# Designing a nanobody against a TrmB-like regulator domain

The target is a transcription regulator TrmB N-terminal domain-containing protein from Candidatus Thermoplasmatota.

Target sequence: MFDVRIRDGPRISPGDDLHLRVAKFLYKLGLARDRDLEDPASSAAVAVFEELLSGWRSLEELSSRVPRTTAYRLVERMRETGLVEEGKGEGRKRRYRVRGGDLDLALDFLETNVRVYLRILRMEAARLREGL

Starting nanobody, numbered sequentially along the chain: QVQLQESGGGLVQAGGSLRLSCAASGTIPILSLTGWYRQAPGKEREFVAAISSDGSTIYADSVKGRFTISRDNAKNTVYLQMNSLKPEDTAVYYCAVTVFLSGPGGEFDYWGQGTQVTVSS

Predicted starting complex, target first:
């Protein structure tokens, strides 16, 4: 299911290190919390997303950074936004990465899906009014 | 179930043009993206272009300005106009459909058989 949250949060500044930049980005999408902004280097969400930005990763590979159940939950949440894709690696092992290995492309997909969904909501609103 | 059939591939000289077609049987899902992927020998499949049900388009950087994706809803067909072709565009081109409602966003559920595009120098 497509599911994305959009929320206001602190902008990325030129002086931010990588972990903080990732935490601020994820925060705007409801994928990171206030504590992740305070200590991004310890954030499971930041660690998982940094790995997926770098290339294909399995849950086993992510589990060296964070507990496996945490990695699974975070990957599923990130997939619901459309920013992270599942692929099949060697054999039948599932692997994940930022869509196309390109965050700008992943954001183009997200924007497109939001536009389509908003048009669907307008059509559904018309049908709702007919039933009143 | 959706079945996809690509056509329009072939051999063309560098700088030339080709138009690929992807004819779909059945209804393309409302939240779907219909798109083109390509795979050259020994390389991973890569994204080329997509068009959504609302007409929005997405392009890979490597094809921006040269390729144009479009849709004819009456014919249930998606087109890829490829201009200024280069030898590095040589690949098998696949049509694919993404179904967001049945799974996480951006996963492609249906693929065509592929059509060969060869660009000679």
């Amino acid at each position: 299911m497509f599911d994305v949250r959009i929320r206001d949060g602190p902008r990325i500044s030129p002086g931010d290190d990588l972990h903080l930049r990732v935490a601020k980005f994820l925060y705007k999408l409801g994928l990171a919390r206030d504590r992740d902004l305070e200590d991004p280097a310890s954030s499971a969400a930041v660690a998982v997303f940094e790995e997926l930005l770098s290339g294909w990763r399995s849950l086993e590979e992510l589990s060296s950074r964070v507990p496996r159940t945490t990695a699974y939950r975070l990957v599923e949440r990130m997939r619901e936004t459309g920013l992270v894709e599942e692929g099949k690696g060697e054999g039948r092992k599932r692997r994940y990465r930022v869509r196309g290995g390109d965050l700008d492309l992943a954001l183009d997909f997200l924007e497109t899906n939001v536009r389509v969904y908003l048009r669907i909501l307008r059509m559904e609103a018309a049908r709702l009014r007919e039933g009143l | 179930q959706v079945q996809l059939q690509e056509s329009g591939g072939g051999l063309v000289q560098a700088g030339g043009s080709l138009r690929l077609s992807c004819a779909a049987s059945g209804t393309i899902p409302i939240l779907s993206l219909t798109g083109w992927y390509r795979q050259a020998p020994g390389k991973e499949r890569e994204f080329v272009a997509a068009i959504s049900s609302d007409g929005s388009t997405i392009y890979a950087d490597s094809v921006k300005g040269r390729f144009t994706i479009s849709r004819d809803n009456a014919k249930n067909t998606v087109y890829l106009q490829m201009n200024s072709l280069k030898p590095e565009d040589t690949a098998v081109y696949y049509c694919a459909v993404t179904v967001f409602l049945s799974g996480p966003g951006g996963e492609f559920d249906y693929w065509g058989q592929g059509t060969q595009v060869t660009v000679s120098s």

None of these binders has been made or tested, and all structures and binding effects are predictions.

## 1. S56D/F100L

The S56D/F100L variant is predicted to be neutral for binding. In CDR2, Ser56 only grazes target Thr112 and Arg115, whereas Asp56 forms a salt bridge with that arginine. In CDR3, Leu100 rests against target Asn113, as Phe100 does. The charge pair may be worth little, or the smaller side chain at 100 may offset it. The starting design remains the template, the best design so far and the basis for the next variant.

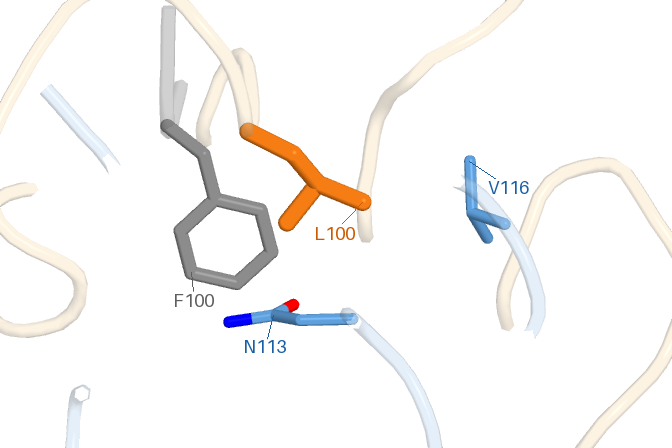
F100L beside target Asn113 and Val116, with the old side chain in gray, the new one in orange and target residues in blue. Throughout, dashed lines are the polar contacts of just the one model drawn; only those that persist from model to model count as bonds in the text.

## 2. I58H

Once I58H is introduced, the predicted interaction weakens sharply. Ile58 in CDR2 lies against target Asp108 and Phe109, but with histidine there is no reliable binding pose. A polar ring is probably a poor replacement for a branched hydrocarbon beside phenylalanine. The template keeps Ile58.

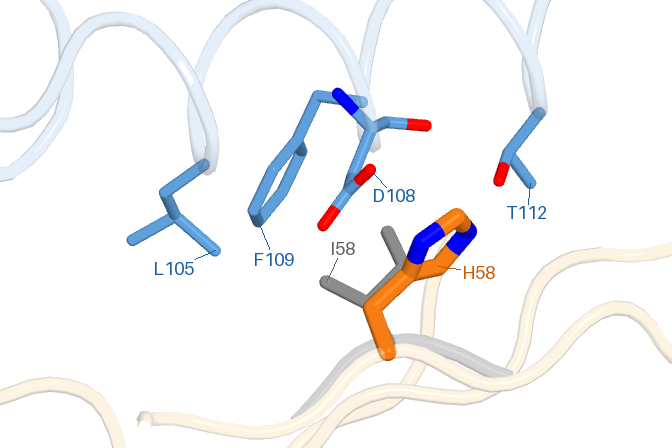
I58H overlaid on the earlier pose, near target Leu105, Asp108, Phe109 and Thr112.

## 3. L33Y/S53Y

L33Y/S53Y may make the binder more potent than the template. Leu33 in CDR1 contacts only target Phe109. Tyr33 spreads across Phe109, Thr112 and Asn113 on the same helix, hydrogen bonding to the Phe109 backbone and to Asn113. In CDR2, Tyr53 packs against target Val116, which serine hardly reaches. Both larger side chains cover more surface, so either could contribute. This variant becomes the template.

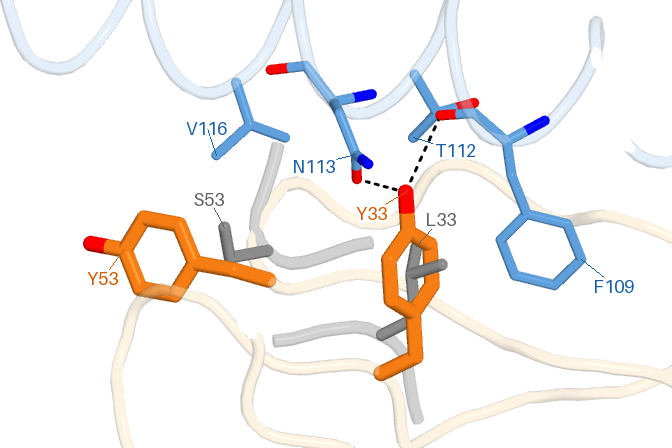
L33Y/S53Y with target Phe109, Thr112, Asn113 and Val116.

## 4. Y33F/G105D

Y33F/G105D is computed to be very harmful to binding. No dependable pose emerges. Phenylalanine lacks the hydroxyl that lets Tyr33 hydrogen bond to the target helix, while aspartate adds charge and restricts the CDR3 backbone where Gly105 skims target Arg79. The missing hydroxyl is a plausible cause, but the two effects cannot be separated. Neither substitution is kept.

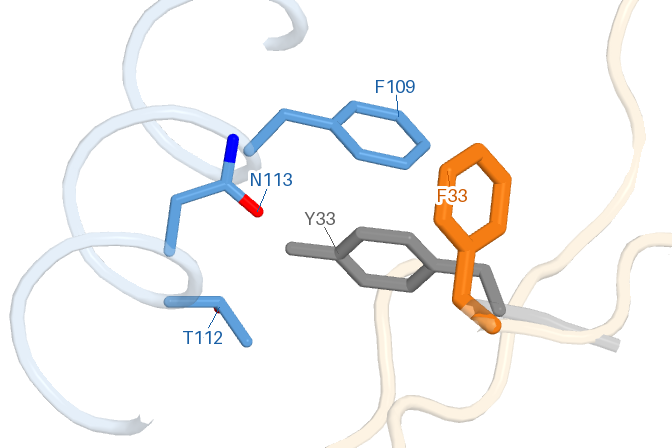
Y33F overlaid on the earlier pose, beside target Phe109, Thr112 and Asn113.

## 5. L101I/G103T

In the L101I/G103T variant, predicted recognition of the target improves. The CDR3 contacts rearrange: Leu101 lies against target Tyr117, whereas Ile101 meets Phe2. Gly103 brushes target Met1, and Thr103 instead brushes Arg79 and Glu86. Between them, binder Ser102 gains a backbone hydrogen bond to Arg79. Both new residues are β-branched, which limits backbone freedom and may jointly favor a better-fitting loop. Both enter the template.

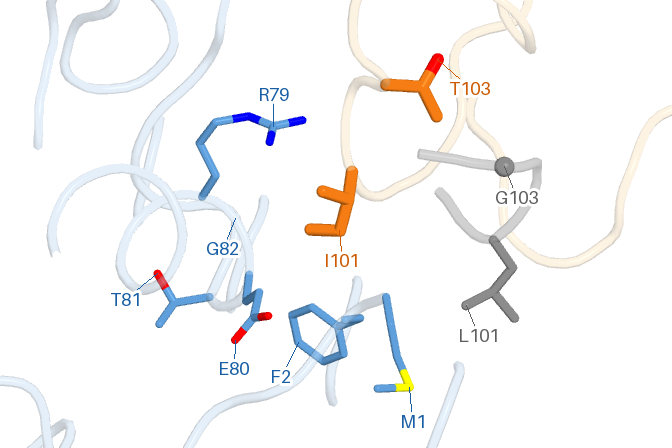
L101I/G103T near target Met1, Phe2 and Arg79, with the old binder overlaid on the new pose.

## 6. Y33I/I101L

With Y33I/I101L, the binder is expected to hold the target far less strongly. Ile33 retains only the packing against target Thr112, losing all of tyrosine's hydrogen bonds. Leu101 has no persistent partner in place of target Phe2. The pose shifts, and binder Leu31 and Asp54 leave target Tyr117 and Val116, respectively. Fresh contacts, including binder Pro104 against target Met1, apparently cannot compensate for changing CDR1 and CDR3 together. The template stands.

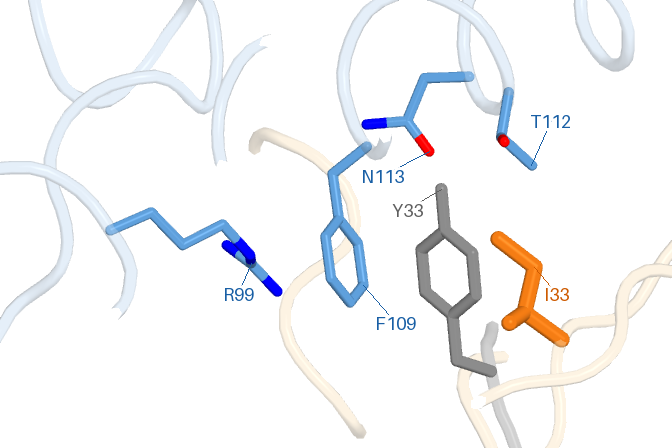
Y33I with target Arg99, Phe109, Thr112 and Asn113.

## 7. D54E

D54E is predicted to destabilize binding. Asp54 in CDR2 sits against target Val116, whereas Glu54 hydrogen bonds to the backbone of target Met1 in a different pose. Since the charge is conserved, the extra methylene probably fits poorly against the helix. The template retains aspartate.

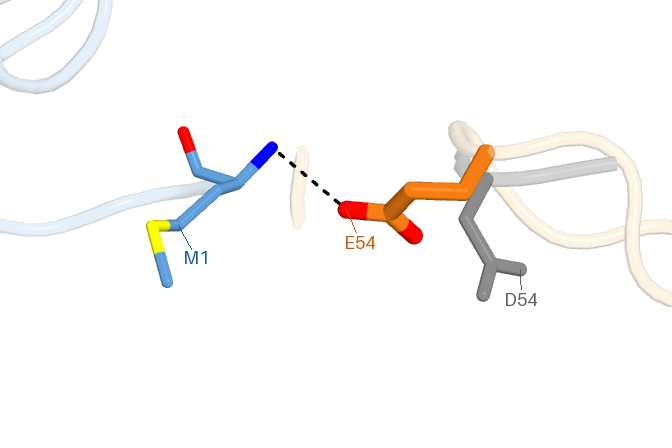
D54E near target Met1, with the old binder overlaid on the new pose.

## 8. D54E/I101T

Once D54E/I101T is introduced, the modelled interaction becomes much weaker than the template's. The pose again differs, and Glu54 gives up target Val116 for a glancing contact with Met1. Thr101 loses target Phe2 and finds no stable alternative. Threonine is β-branched like isoleucine but smaller and polar, so the greater loss than with D54E alone suggests that position 101 needs nonpolar bulk. The variant is discarded.

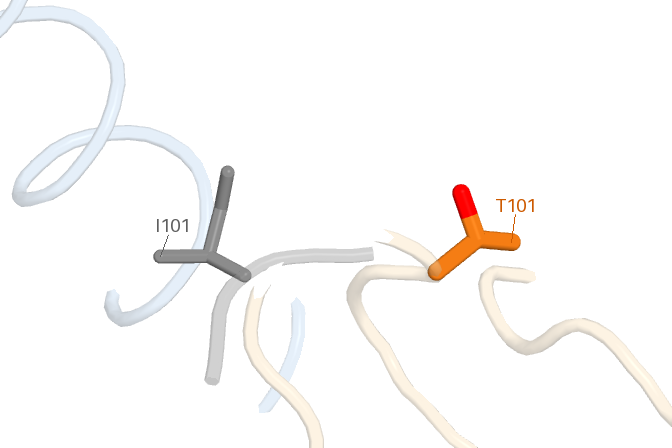
I101T with the old binder overlaid on the new pose and no target residue near enough to draw.

## 9. D54V/F100N

D54V/F100N may render the binder far less potent. The variant has no credible pose. In the template, Phe100 lies across target Asn113, Val116 and Tyr117 and makes a backbone hydrogen bond to target Arg99. Asparagine could preserve a backbone bond but offers little nonpolar surface. Valine at 54 removes a negative charge beside target Val116, on an arginine-bearing helix. Either change could be responsible, and neither is adopted.

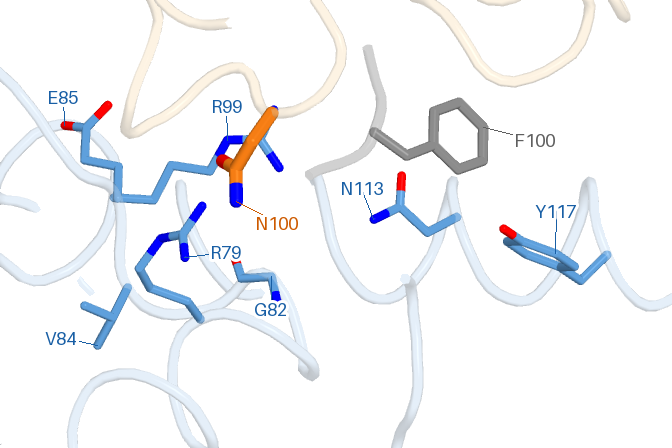
F100N overlaid on the earlier pose, with target residues including Arg79, Arg99, Asn113 and Tyr117.

## 10. Y33H

For predicted binding, Y33H is highly detrimental. His33 still packs against target Phe109 and hydrogen bonds to Thr112, but loses tyrosine's bonds to Asn113 and the helix backbone. The pose shifts, binder Leu31 trades target Ile120 for other neighbors, and Phe100 leaves target Val116 and Tyr117. This single substitution suggests that a polar aromatic ring is insufficient without tyrosine's reach. Tyr33 stays.

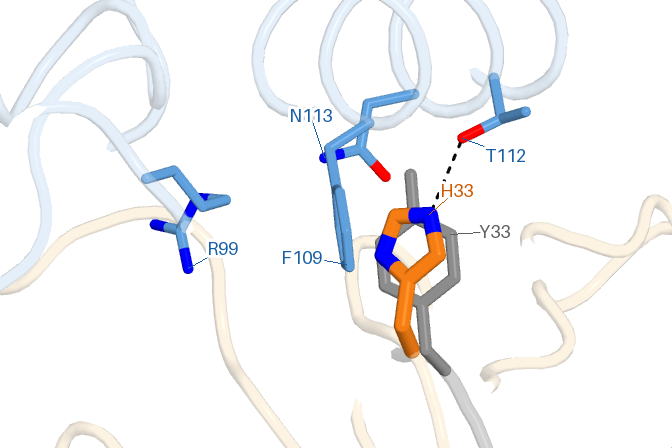
Y33H beside target Arg99, Phe109, Thr112 and Asn113.

## 11. Y33T/G105K

In the Y33T/G105K variant, computed recognition is much poorer than in the template. Thr33 has a hydroxyl, but on a short side chain that scarcely reaches target Thr112. Gly105 lies loosely by target Glu86, Lys88 and Arg94, while Lys105 forms no lasting contact. As the pose shifts, binder Leu31 moves from target Tyr117 toward Arg119 and Met123. The result fits a need for tyrosine at 33, although lysine may share the blame. The template is unchanged.

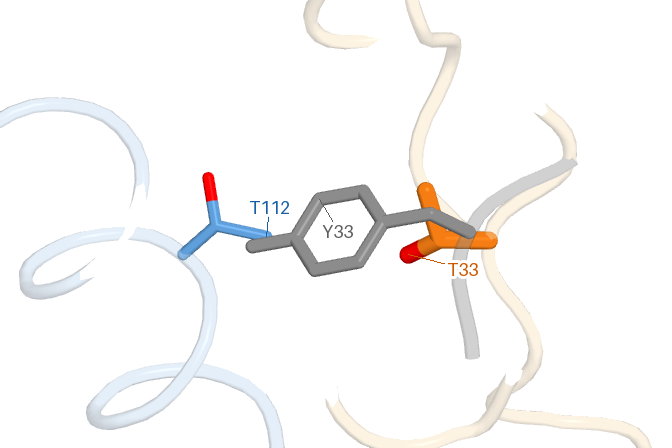
Y33T near target Thr112, with the old binder overlaid on the new pose.

## 12. L31F

Given L31F, the binder is expected to bind much less strongly. Leu31 in CDR1 nestles against target Tyr117 and Ile120, while Phe31 contacts Val116 and Ile120 in a shifted pose. Binder Tyr53 gains target Val116, but Asp54 loses it, Phe100 leaves target Asn113, and Tyr33 loses its bond to the target Phe109 backbone. The bulkier ring seems to disturb the fit of neighboring loops. Leucine is retained.

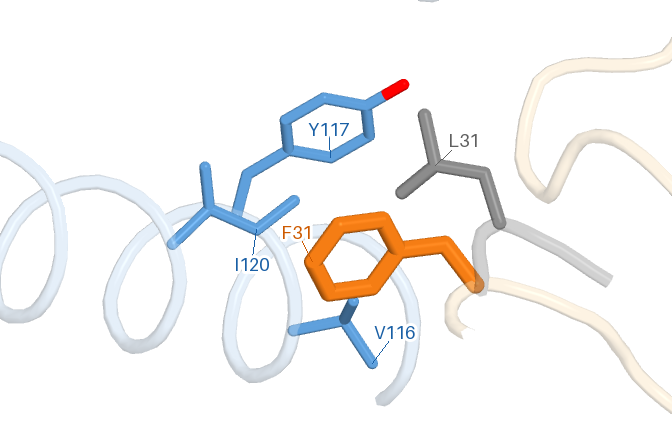
L31F against target Val116, Tyr117 and Ile120.

## 13. V99P

V99P is predicted to stabilize binding. Valine and proline at this CDR3 position both make only marginal contact with target Arg99, so direct contact does not explain the gain. Farther along the loop, binder Ser102 now packs against target Glu85. Proline restricts its own backbone and may hold CDR3 in a shape suited to that target strand. This variant becomes the template.

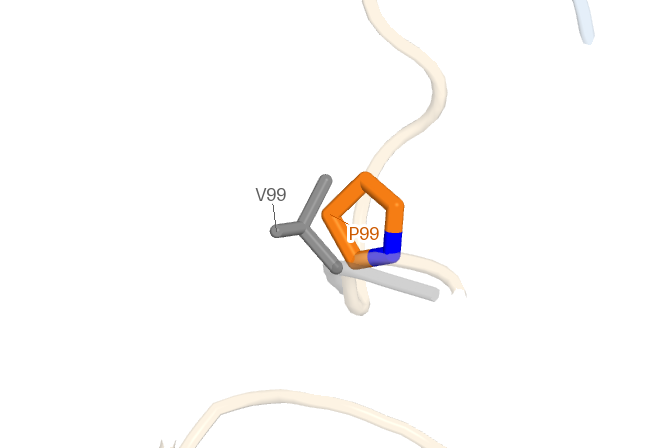
V99P, with no target residue near enough to draw.

## 14. S52A/G105R

Once S52A/G105R is introduced, the predicted interaction persists essentially unaltered. Ser52 in CDR2 only skims target Thr112, and alanine skims Thr112 and Val116, so the hydroxyl appears dispensable. Gly105 makes a backbone hydrogen bond to target Glu86 in the template, whereas Arg105 has no consistent partner here. Losing that bond carries no evident net cost. The template is kept.

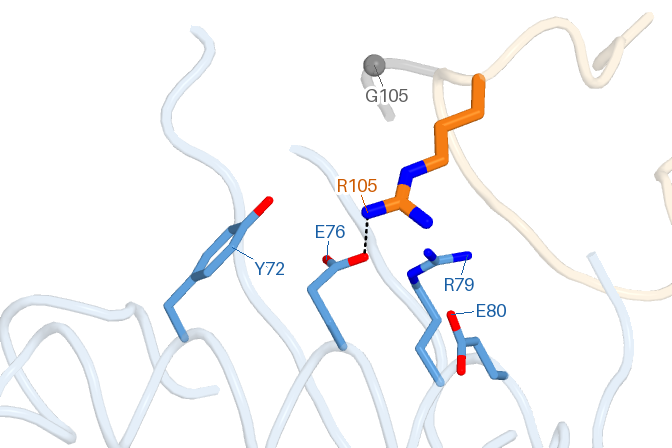
G105R near target Tyr72, Glu76, Arg79 and Glu80, with the old binder overlaid on the new pose.

## 15. G105R

G105R alone may leave the binder about as potent as the template. Arg105 preserves the backbone hydrogen bond to target Glu86 and adds packing against Arg94. A backbone bond needs no particular side chain, and like-charge repulsion may cancel the extra packing. The tolerance of arginine also suggests that position 33 accounts for much of the loss with Y33T/G105K, though that template differed. Gly105 stays.

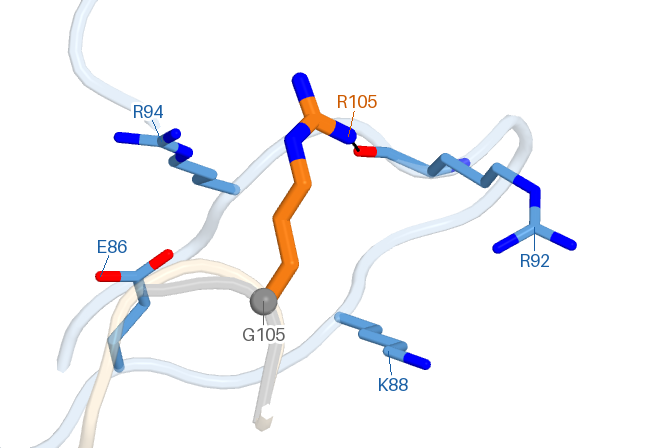
G105R among target Glu86, Lys88, Arg92 and Arg94.

## 16. L31F/S56P

L31F/S56P is computed to be severely harmful to binding. Phe31 keeps leucine's target partners, Tyr117 and Ile120, and adds Phe2, Asn113 and Val116. Pro56, however, loses serine's hydrogen bond to target Arg115. Binder Asp54 again leaves target Val116, and the bond from Gly105 to target Glu86 disappears. L31F was already costly alone, so proline's share is uncertain. Broader contact at one position can evidently accompany a poorer modelled interface, and the variant is set aside.

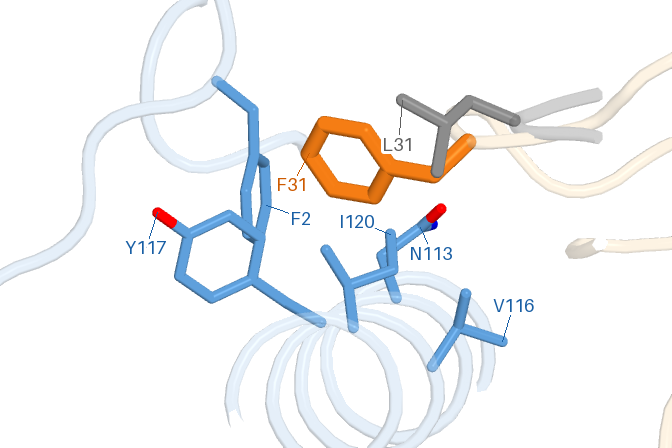
L31F with target Phe2, Asn113, Val116, Tyr117 and Ile120.

## What the predictions favor

The best design is variant 13, which carries L33Y/S53Y/V99P/L101I/G103T. It is predicted to bind far better than the starting nanobody, with a confidently modelled interface.

Final sequence: QVQLQESGGGLVQAGGSLRLSCAASGTIPILSYTGWYRQAPGKEREFVAAISYDGSTIYADSVKGRFTISRDNAKNTVYLQMNSLKPEDTAVYYCAVTPFISTPGGEFDYWGQGTQVTVSS

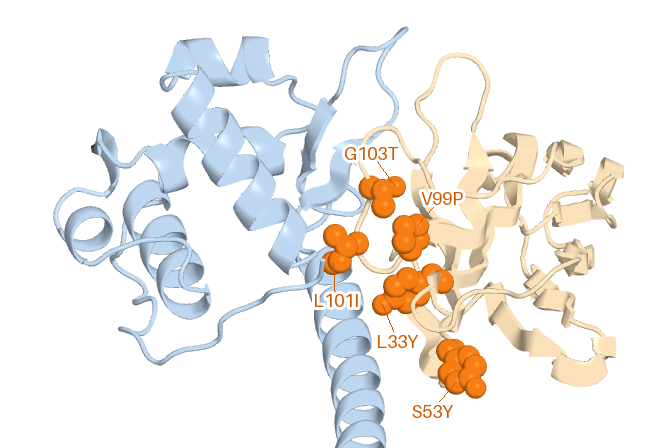
The final complex, with the target in pale blue, the binder in pale orange and side chains that differ from the start as orange spheres.

The predictions favor a binder that covers the target's helical face from Leu105 to Ile120. Tyrosine at binder position 33 is central, combining packing on target Phe109 and Thr112 with hydrogen bonds to the Phe109 backbone and Asn113. Nonpolar binder residues surround it: Leu31 on Tyr117 and Ile120, Ile58 on Asp108 and Phe109, framework Phe47 on Leu105 and Phe109, and Phe100 on Asn113, Val116 and Tyr117. Short polar side chains suit target Arg115, which forms a salt bridge with binder Asp54 and a hydrogen bond with Ser56.

In CDR3, the models favor proline at 99 and isoleucine at 101, the latter against target Phe2 and Arg79. Binder Ser102 and Gly105 add hydrogen bonds involving the backbone at target Arg79 and Glu86. Tyr53 and Thr103 entered only alongside other substitutions, so their individual value is unresolved.

The predictions argue against replacing Tyr33, enlarging Leu31 to phenylalanine, lengthening Asp54, or placing histidine at 58 or threonine at 101. They give no reason to add charge at 56 or 105 merely to gain a contact. Above all, they favor side chains that fit locally while leaving the neighboring loops seated on the target.